# Side-chain edits at the interface of a nanobody and a DUF1934 protein

A lysine stood out in the binding site of the target, a DUF1934 domain-containing protein from Bacillota: three residues of the starting nanobody's CDR3 loop converged on it. All structures and binding effects described here were predicted by computation, and none was measured in a laboratory.

Target sequence: MTKDVLVTVRGLQMTPDGDDTIEVTTTGKYYEKDGKRYLFYDEIGDDTNLIVKNSIQITEEHVSVSKKGLINAQMNFEKENKLVSVYETPYGQMEMGVYTTGICIDERDDFLELKLEYLLEINNQHVSDSEILLQIRPQTN

Starting nanobody sequence: QVQLVESGGGLVQAGGSLRLSCAASGFTISSADIYWYRQAPGKEREWVAAIISGLGKIEYADSVKGRFTISRDNAKNTVYLQMNSLKPEDTAVYYCYVFRFNFYWGQGTQVTVSA

Predicted complex (target, then binder):
């Protein structure tokens, strides 16, 4: 059963130079099947021919993010584990260590919130502490 | 509200120079991964230059290496692309992209290099 939803994406990044947050709300599709949650939304800039399609699979133990289109990326989150996350550049894939410290799902009537907390590492060195918050609500006109 | 505004494009003769600006609002660019892309009419978008803040690296496409320089001014929250020794093949709309879980980009700025 697929729902039209509003998706709010908030990214916090913490570095020695300071913290910063970006927040965007867009429309998407949401459904549940076999105990798994699926979210789809598009990133669309001012040039509407430029699209990045997101496919996100959410469970309490694992979250996967697939980005396809103008930019390709695969990000994987598994609580208390370091997994390789990649995104594709013109020079090839960039591989990063993502150590997930938290996956929190808060589900209420007509509201789902996913919080991902993780440490980003390059060459076994810490680069940033990050938090991604995804809020999903029914789109009603 | 996140916004990226590219500016500084225009018409220039081959061999000339332009400096493009990408002014950001709604977030701080000092820790972001920042990319310049360009797209000529009827062609695929191609990457030009990047600041990869997590790696402390700056990278260029082979076609522009030695001619273009990417930099940023954190006090102005602005990224620059200095383009020297311009060729007609550099004619395109130039876009600034930022990655923070999602990608953000603006409307671009037109660069036209005449023979």
């Amino acid at each position: 059963m697929t729902k039209d939803v509003l998706v709010t994406v908030r990214g916090l990044q913490m570095t020695p130079d300071g913290d910063d947050t970006i927040e965007v709300t867009t429309t998407g599709k949401y459904y549940e099947k076999d105990g798994k949650r699926y979210l789809f939304y598009d990133e669309i800039g001012d040039d509407t021919n430029l699209i990045v399609k997101n496919s996100i699979q959410i469970t309490e133990e694992h979250v996967s993010v697939s980005k396809k289109g103008l930019i390709n990326a695969q990000m994987n989150f598994e609580k208390e584990n370091k997994l390789v996350s990649v995104y594709e550049t013109p020079y090839g894939q960039m591989e990063m260590g993502v150590y997930t410290t938290g996956i929190c799902i808060d589900e209420r009537d007509d509201f789902l919130e996913l919080k991902l907390e993780y440490l980003l590492e390059i060459n076994n060195q810490h680069v940033s502490d990050s938090e991604i918050l995804l809020q999903i609500r029914p789109q009603t006109n | 509200q996140v916004q990226l505004v590219e500016s500084g494009g225009g018409l220039v003769q081959a061999g000339g120079s332009l400096r493009l600006s990408c002014a950001a609002s709604g977030f701080t660019i000092s820790s972001a991964d920042i990319y310049w892309y360009r797209q000529a009419p009827g062609k695929e978008r191609e990457w030009v230059a990047a600041i990869i803040s997590g790696l402390g690296k700056i990278e260029y496409a082979d076609s522009v290496k030695g001619r273009f320089t990417i930099s940023r001014d954190n006090a102005k929250n602005t990224v620059y692309l200095q383009m020297n020794s311009l060729k007609p093949e550099d004619t395109a709309v130039y876009y600034c992209y930022v990655f923070r879980f999602n990608f953000y980009w603006g409307q671009g700025t037109q660069v036209t290099v005449s023979a």

Residues are numbered sequentially along each chain, not by an antibody scheme. That lysine was the target's Lys67. Each candidate was made from, and compared with, the best design so far, called the working design. Edited residues always belong to the binder, and the partners they touch belong to the target.

## 1. F101V

Phe101 in CDR3 lay against the target's Val9, Val65, Met75 and Ile132, and its backbone hydrogen-bonded to Lys67. For F101V, the predicted call was worse. No reliable binding pose emerged, perhaps because valine was too short to reach useful partners.

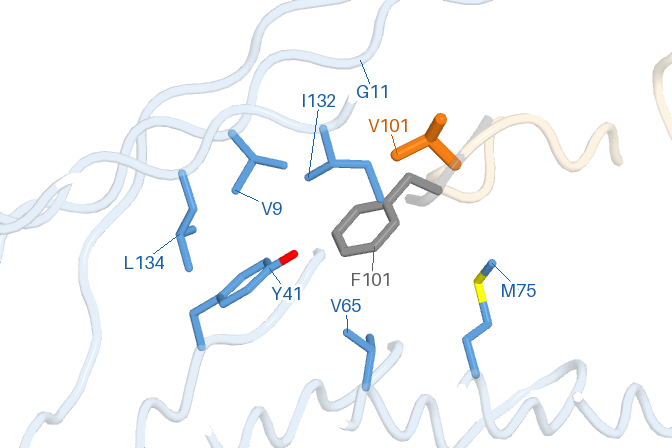
F101V near the target's Val9, Val65, Met75 and Ile132, with the old side chain gray, the new one orange and target residues blue. Only one of the repeated predictions is pictured each time, with dashes for its possible hydrogen bonds; a bond that most other predictions lack is treated as absent in the text.

## 2. T28K, N102K and F103S

In CDR1, Thr28 made a backbone hydrogen bond to Asp20. In CDR3, Asn102 hydrogen-bonded to Tyr41 and Lys67, while Phe103 touched Ile71 and bonded through its backbone to Glu43. With all three replaced, predicted binding moved downward. The complex could not be modelled confidently. Lys102 may have been repelled by the target's Lys67, but no edit was isolated.

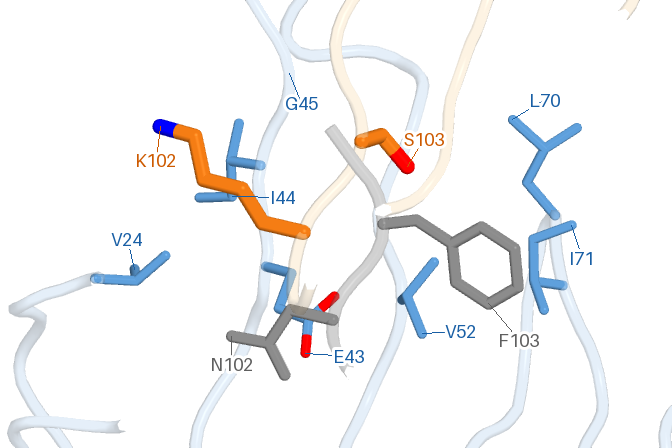
N102K and F103S near the target's Glu43, Val52 and Ile71.

## 3. I29L, G54A and I58T

Ile29 in CDR1 and Ile58 in CDR2 had no lasting target contacts, and Gly54 in CDR2 only grazed Ile122 and Val127. The edits were neutral for predicted binding and were not kept. Ala54 rested on both hydrophobic residues, while Leu29 and Thr58 remained uninvolved. A methyl group apparently fitted at position 54 without evident benefit.

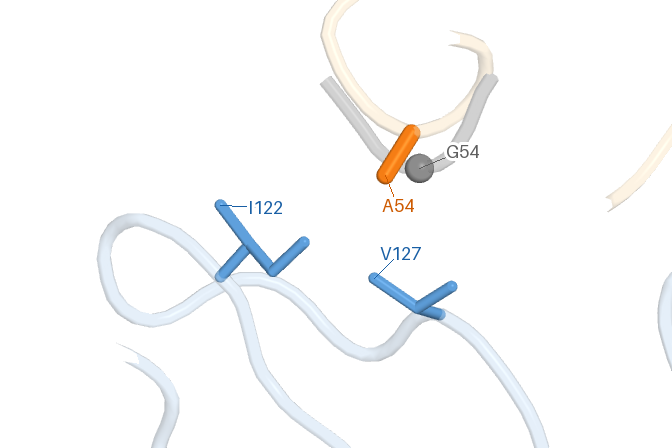
G54A beside the target's Ile122 and Val127.

## 4. E59Y and Y104F

Glu59 in CDR2 leaned on Tyr91, and Tyr104 in CDR3 on Ile22. The computed call was better, and this candidate became the working design. Tyr59 retained the Tyr91 contact, joined by the binder's Tyr35 and Ala50. Phe104 reached Val24 as well as Ile22, and the binder's Arg100 gained a hydrogen bond to the Gly11 backbone. Both edits plausibly matched less polar side chains to nonpolar surfaces, although their contributions could not be separated.

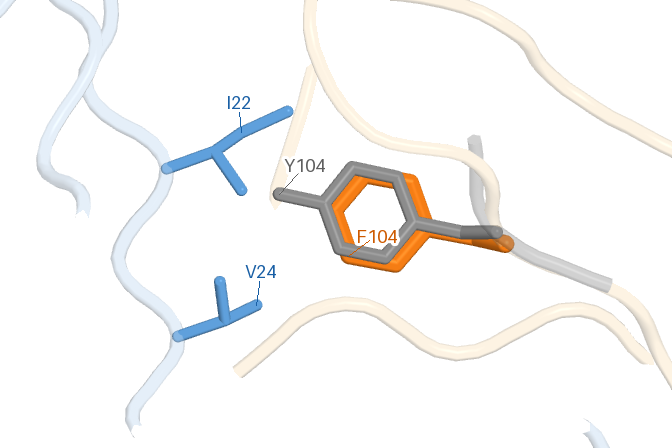
Y104F beside the target's Ile22 and Val24.

## 5. D33E and I52Y

Asp33 in CDR1 hydrogen-bonded to Tyr87, and Ile52 in CDR2 touched Tyr91. Predicted binding moved in neither direction, so the working design stood. Glu33 kept the bond and added packing, while Tyr52 bonded to Tyr91 and reached Met94. The binder's Tyr35 lost Tyr91, however, suggesting an exchange of contacts with little net gain.

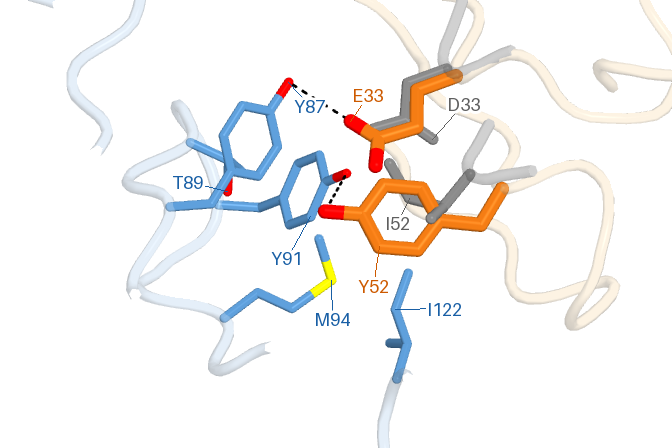
I52Y and D33E near the target's Tyr87, Tyr91 and Met94.

## 6. T28N, Y97G and N102D

Thr28 bonded to Asp20 through both backbone and side chain. In CDR3, Tyr97 covered Leu50 and Leu70, and Asn102 bonded to Tyr41 beside Glu43. The combination was predicted to be unfavorable for binding. Asn28 kept only the backbone bond, and Gly97 made no stable contact. Asp102 formed a salt bridge with Lys67 but sat close to the like-charged Glu43. Lost packing or repulsion may have outweighed the new ion pair.

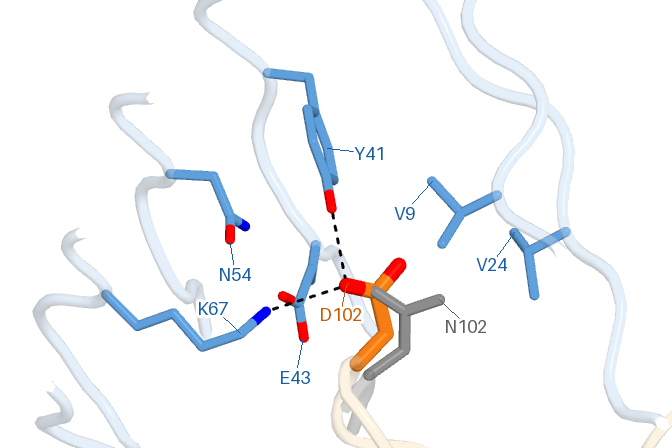
N102D among the target's Tyr41, Glu43 and Lys67.

## 7. I52N and F101Y

Ile52 rested on Tyr91, and Phe101 occupied the hydrophobic patch around Val9 and Ile132. The predicted call was no difference, and neither edit was retained. Asn52 only brushed Tyr91 and Met94, while Tyr101 preserved most of the phenylalanine's contacts. The patch seemed to accommodate a hydroxyl, and close packing at position 52 appeared dispensable.

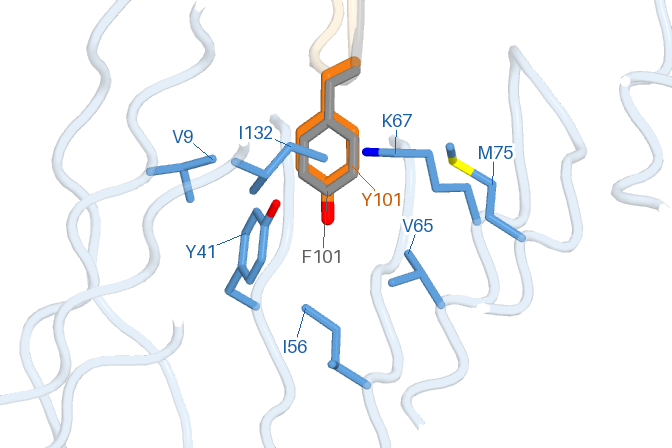
F101Y near the target's Val9, Lys67, Met75 and Ile132.

## 8. S31R and R100N

Ser31 in CDR1 scarcely reached Gln13 and Asp20. Arg100 in CDR3 formed a salt bridge with Asp20, bonded to the Gly11 backbone and lay against Gln13 and Ile22. Modelled binding went down. Arg31 found hydrogen bonds to Thr15 and the backbones of Asp17 and Gly18, but Asn100 retained only Ile22. The new loop contacts probably failed to compensate for those that Arg100 had supplied.

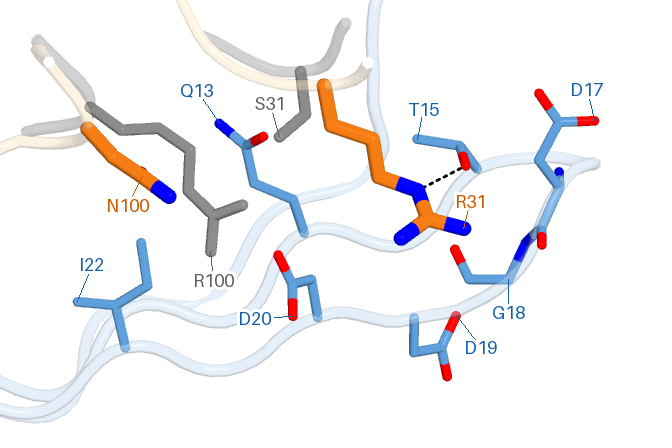
S31R and R100N near the target's Gln13, Thr15, Asp17, Gly18, Asp20 and Ile22.

## 9. S31Q, I52Y and F104Y

Ser31 lay at the margin of Gln13 and Asp20, Ile52 touched Tyr91, and Phe104 covered Ile22 and Val24. These edits were unfavorable for predicted binding and gave no dependable pose. Restoring the hydroxyl at position 104 may have undone part of the earlier gain, but there were no contacts from which to identify a cause.

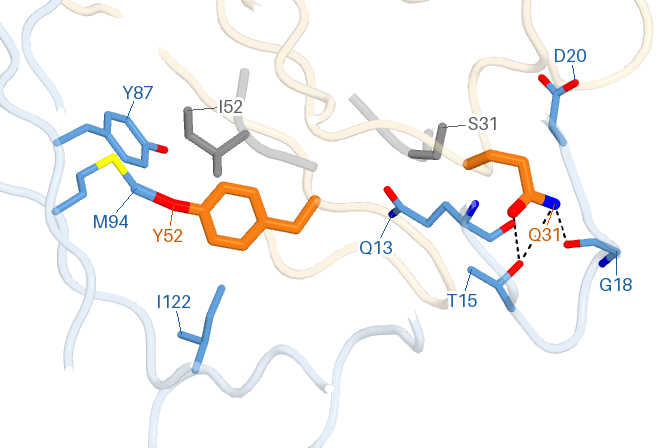
S31Q and I52Y near the target's Gln13, Asp20, Tyr87 and Met94.

## 10. F27Y and F101I

Phe27 in CDR1 touched Ile22, while Phe101 contacted Val9, Val65, Met75 and Ile132. The computed call was no difference, leaving the working design unchanged. Tyr27 still met Ile22. Ile101 lay against Gly11 and Ile132 and kept the backbone bond to Lys67. Position 101 therefore seemed not to require a ring, and isoleucine's extra carbon may have supplied reach that valine lacked.

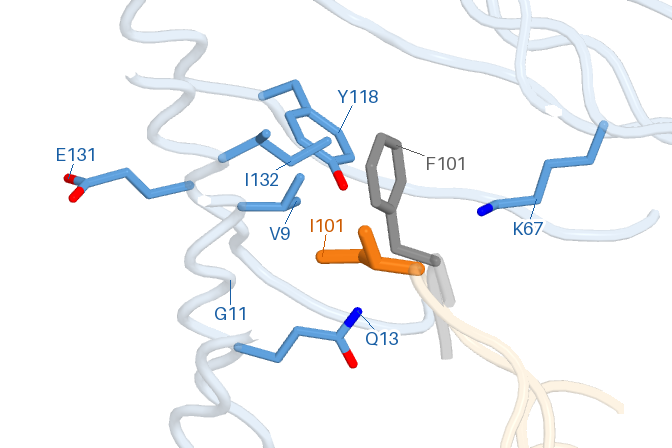
F101I near the target's Gly11, Lys67 and Ile132.

## 11. Y59W, Y97S and F103L

Tyr59 contacted Tyr91, Tyr97 covered Leu50 and Leu70, and Phe103 touched Val52 and Ile71. Predicted binding shifted downward, and the binder could not be placed with confidence. This was the second setback involving removal of Tyr97, although the accompanying edits prevented assigning either to that residue.

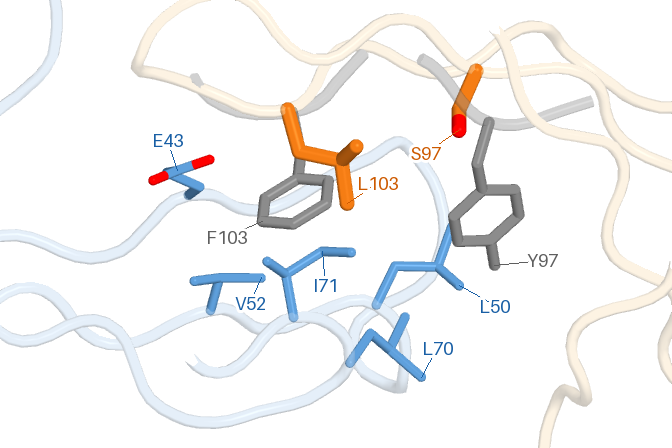
F103L and Y97S near the target's Leu50, Val52, Leu70 and Ile71.

## 12. F103S

Phe103 packed against Val52 and Ile71 while its backbone bonded to Glu43. F103S alone was strongly favorable for predicted binding and entered the working design. Ser103 kept the backbone bond and added a side-chain hydrogen bond to Glu43.

Elsewhere, the binder's Phe99 reached Ile71, Ser30 bonded to Asp17 and Asn102 bonded to the Val9 backbone, while Tyr97 left both leucines. A small hydroxyl-bearing residue probably suited the carboxylate and let CDR3 settle differently. The same edit had appeared in candidate 2, where its companions or the earlier background may have masked the benefit.

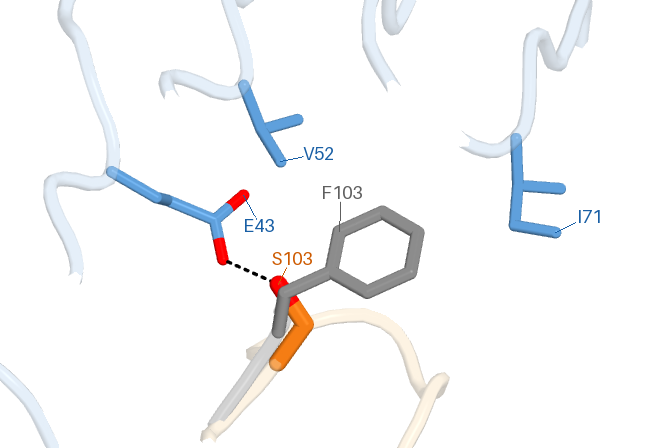
F103S beside the target's Glu43, Val52 and Ile71.

## 13. N102F

Asn102 now bonded to the backbones of Val9 and Ile22 and touched Ile22 and Val24. The predicted call for N102F was no difference, and it was not adopted. Phe102 spread across Val9, Arg10, Gly11, Ile22 and Val24, but the binder's Arg100 lost Gly11, Gln13 and its Asp20 salt bridge. Added packing apparently balanced the lost polar interactions.

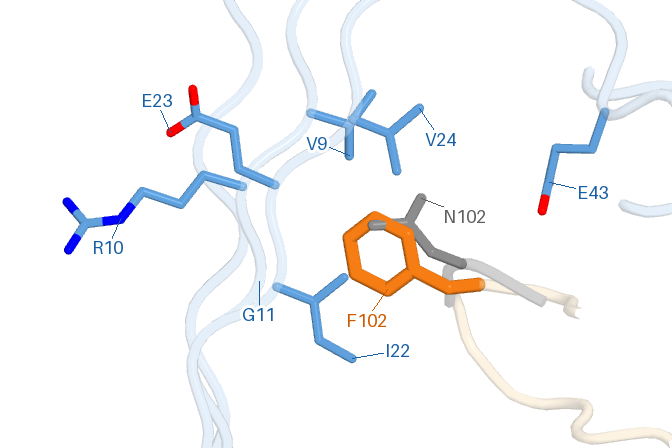
N102F near the target's Val9, Arg10, Gly11, Ile22 and Val24.

## 14. T28K, S31P and L55R

Thr28 and Ser31 both hydrogen-bonded to Asp20, and Leu55 in CDR2 touched Gln125. The direction of predicted binding was downward. Lys28 kept the backbone bond to Asp20, Pro31 lay against Gln13 and Thr15, and Arg55 bonded to Gln125. Both side-chain bonds to Asp20 disappeared, as did the bonds from the binder's Ser30 and Asn102. The thinner polar network may explain the decline.

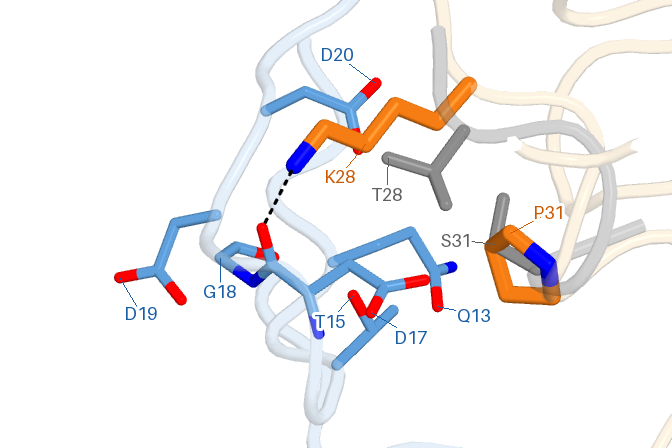
T28K and S31P near the target's Gln13, Thr15 and Asp20.

## 15. F27L

Phe27 rested on Asp20 and Ile22. F27L was computed to be unfavorable for binding. Leu27 hardly reached either residue, and the binder's Asn102 lost its bonds to the target backbone. In this background, the ring probably helped seat CDR1 and the neighbouring CDR3.

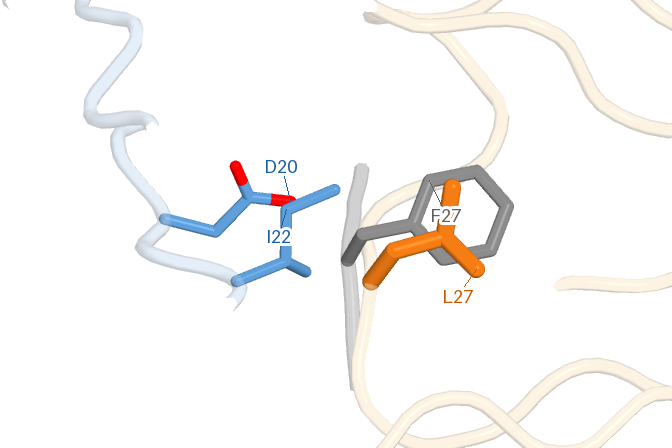
F27L beside the target's Asp20 and Ile22.

## 16. R100K

Arg100 linked Asp20, Gln13, Ile22 and the Gly11 backbone. For R100K, the predicted call was worse. Lys100 bonded to Gln13 and touched Ile22, but the salt bridge and Gly11 bond were gone, along with Asn102's bonds to the target backbone. Positive charge alone seemed insufficient. Arginine's long, branched end can engage several partners, which neither lysine nor asparagine had reproduced.

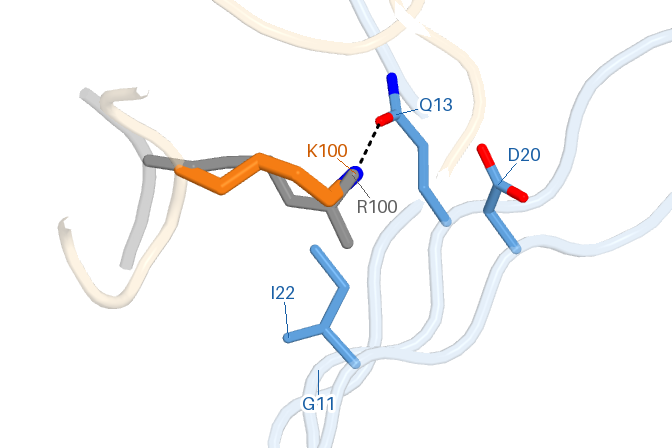
R100K near the target's Gly11, Gln13, Asp20 and Ile22.

## 17. F27L, T28K and F101E

Phe27 touched Asp20 and Ile22, Thr28 touched Asp17 and bonded to Asp20, and Phe101 occupied its hydrophobic patch. Predicted binding moved upward, and the candidate became the working design. Leu27 again made little contact, while Lys28 bonded to the Asp19 backbone and kept its own backbone bond to Asp20. Glu101 lay against Gly11 and Ile132, retained the Lys67 backbone bond and gained a hydrogen bond to Gln13.

Glutamate may have combined sufficient reach with a useful polar tip. It was never tested alone, however, and the other two edits had previously appeared only in losing candidates, so the gain could be credited only to the combination.

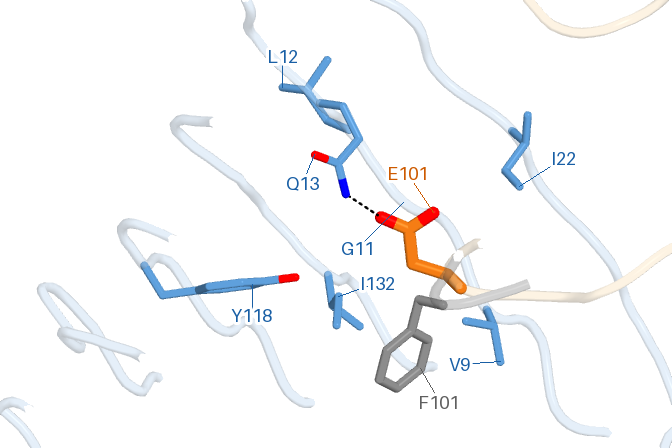
F101E near the target's Gly11, Gln13 and Ile132.

## 18. G54F

Gly54 made only glancing contact with Val127. G54F was predicted to be strongly unfavorable for binding, and no credible pose was obtained. A phenyl ring probably demanded more room than existed where glycine and alanine had fitted.

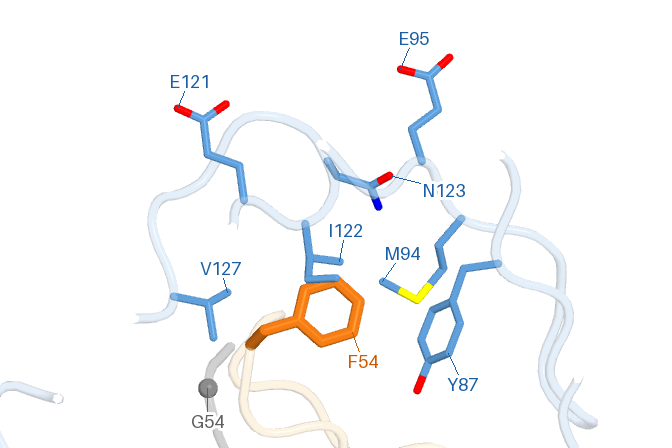
G54F laid onto the earlier design's pose, near the target's Met94, Ile122 and Val127.

## What the target asks of a binder

The best design was candidate 17, carrying F27L, T28K, E59Y, F101E, F103S and Y104F. Its interface was modelled with confidence, and its predicted binding was far better than that of the starting nanobody.

Final sequence: QVQLVESGGGLVQAGGSLRLSCAASGLKISSADIYWYRQAPGKEREWVAAIISGLGKIYYADSVKGRFTISRDNAKNTVYLQMNSLKPEDTAVYYCYVFRENSFWGQGTQVTVSA

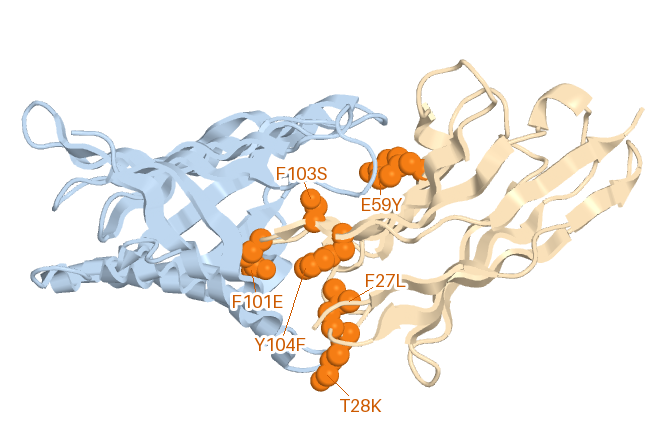
The final complex, with the target pale blue, the binder pale orange and the side chains that differ from the start shown as orange spheres.

The predictions favored an interface centred on CDR3, with arginine at binder position 100 to engage the target's Asp20 and Gly11, and serine at 103 to bond to Glu43. Position 101 kept its backbone bond to Lys67 with aromatic residues, isoleucine or glutamate, the last two accompanied by other edits. Position 102 accepted asparagine or phenylalanine.

Around this centre, the favored design placed Phe104 on the target's Ile22 and Val24, and gathered Tyr35, Trp47 and Tyr59 around the target's Tyr91. The binder's Lys28 and Ser31 bonded to the acidic stretch at Asp19 and Asp20, and its Asp33 to Tyr87.

The predictions argued against valine at 101, replacing Arg100 even with lysine, shrinking Phe27 on its own and, most strongly, a bulky ring at 54. They did not reliably reward extra contacts, especially where these displaced existing hydrogen bonds or salt bridges.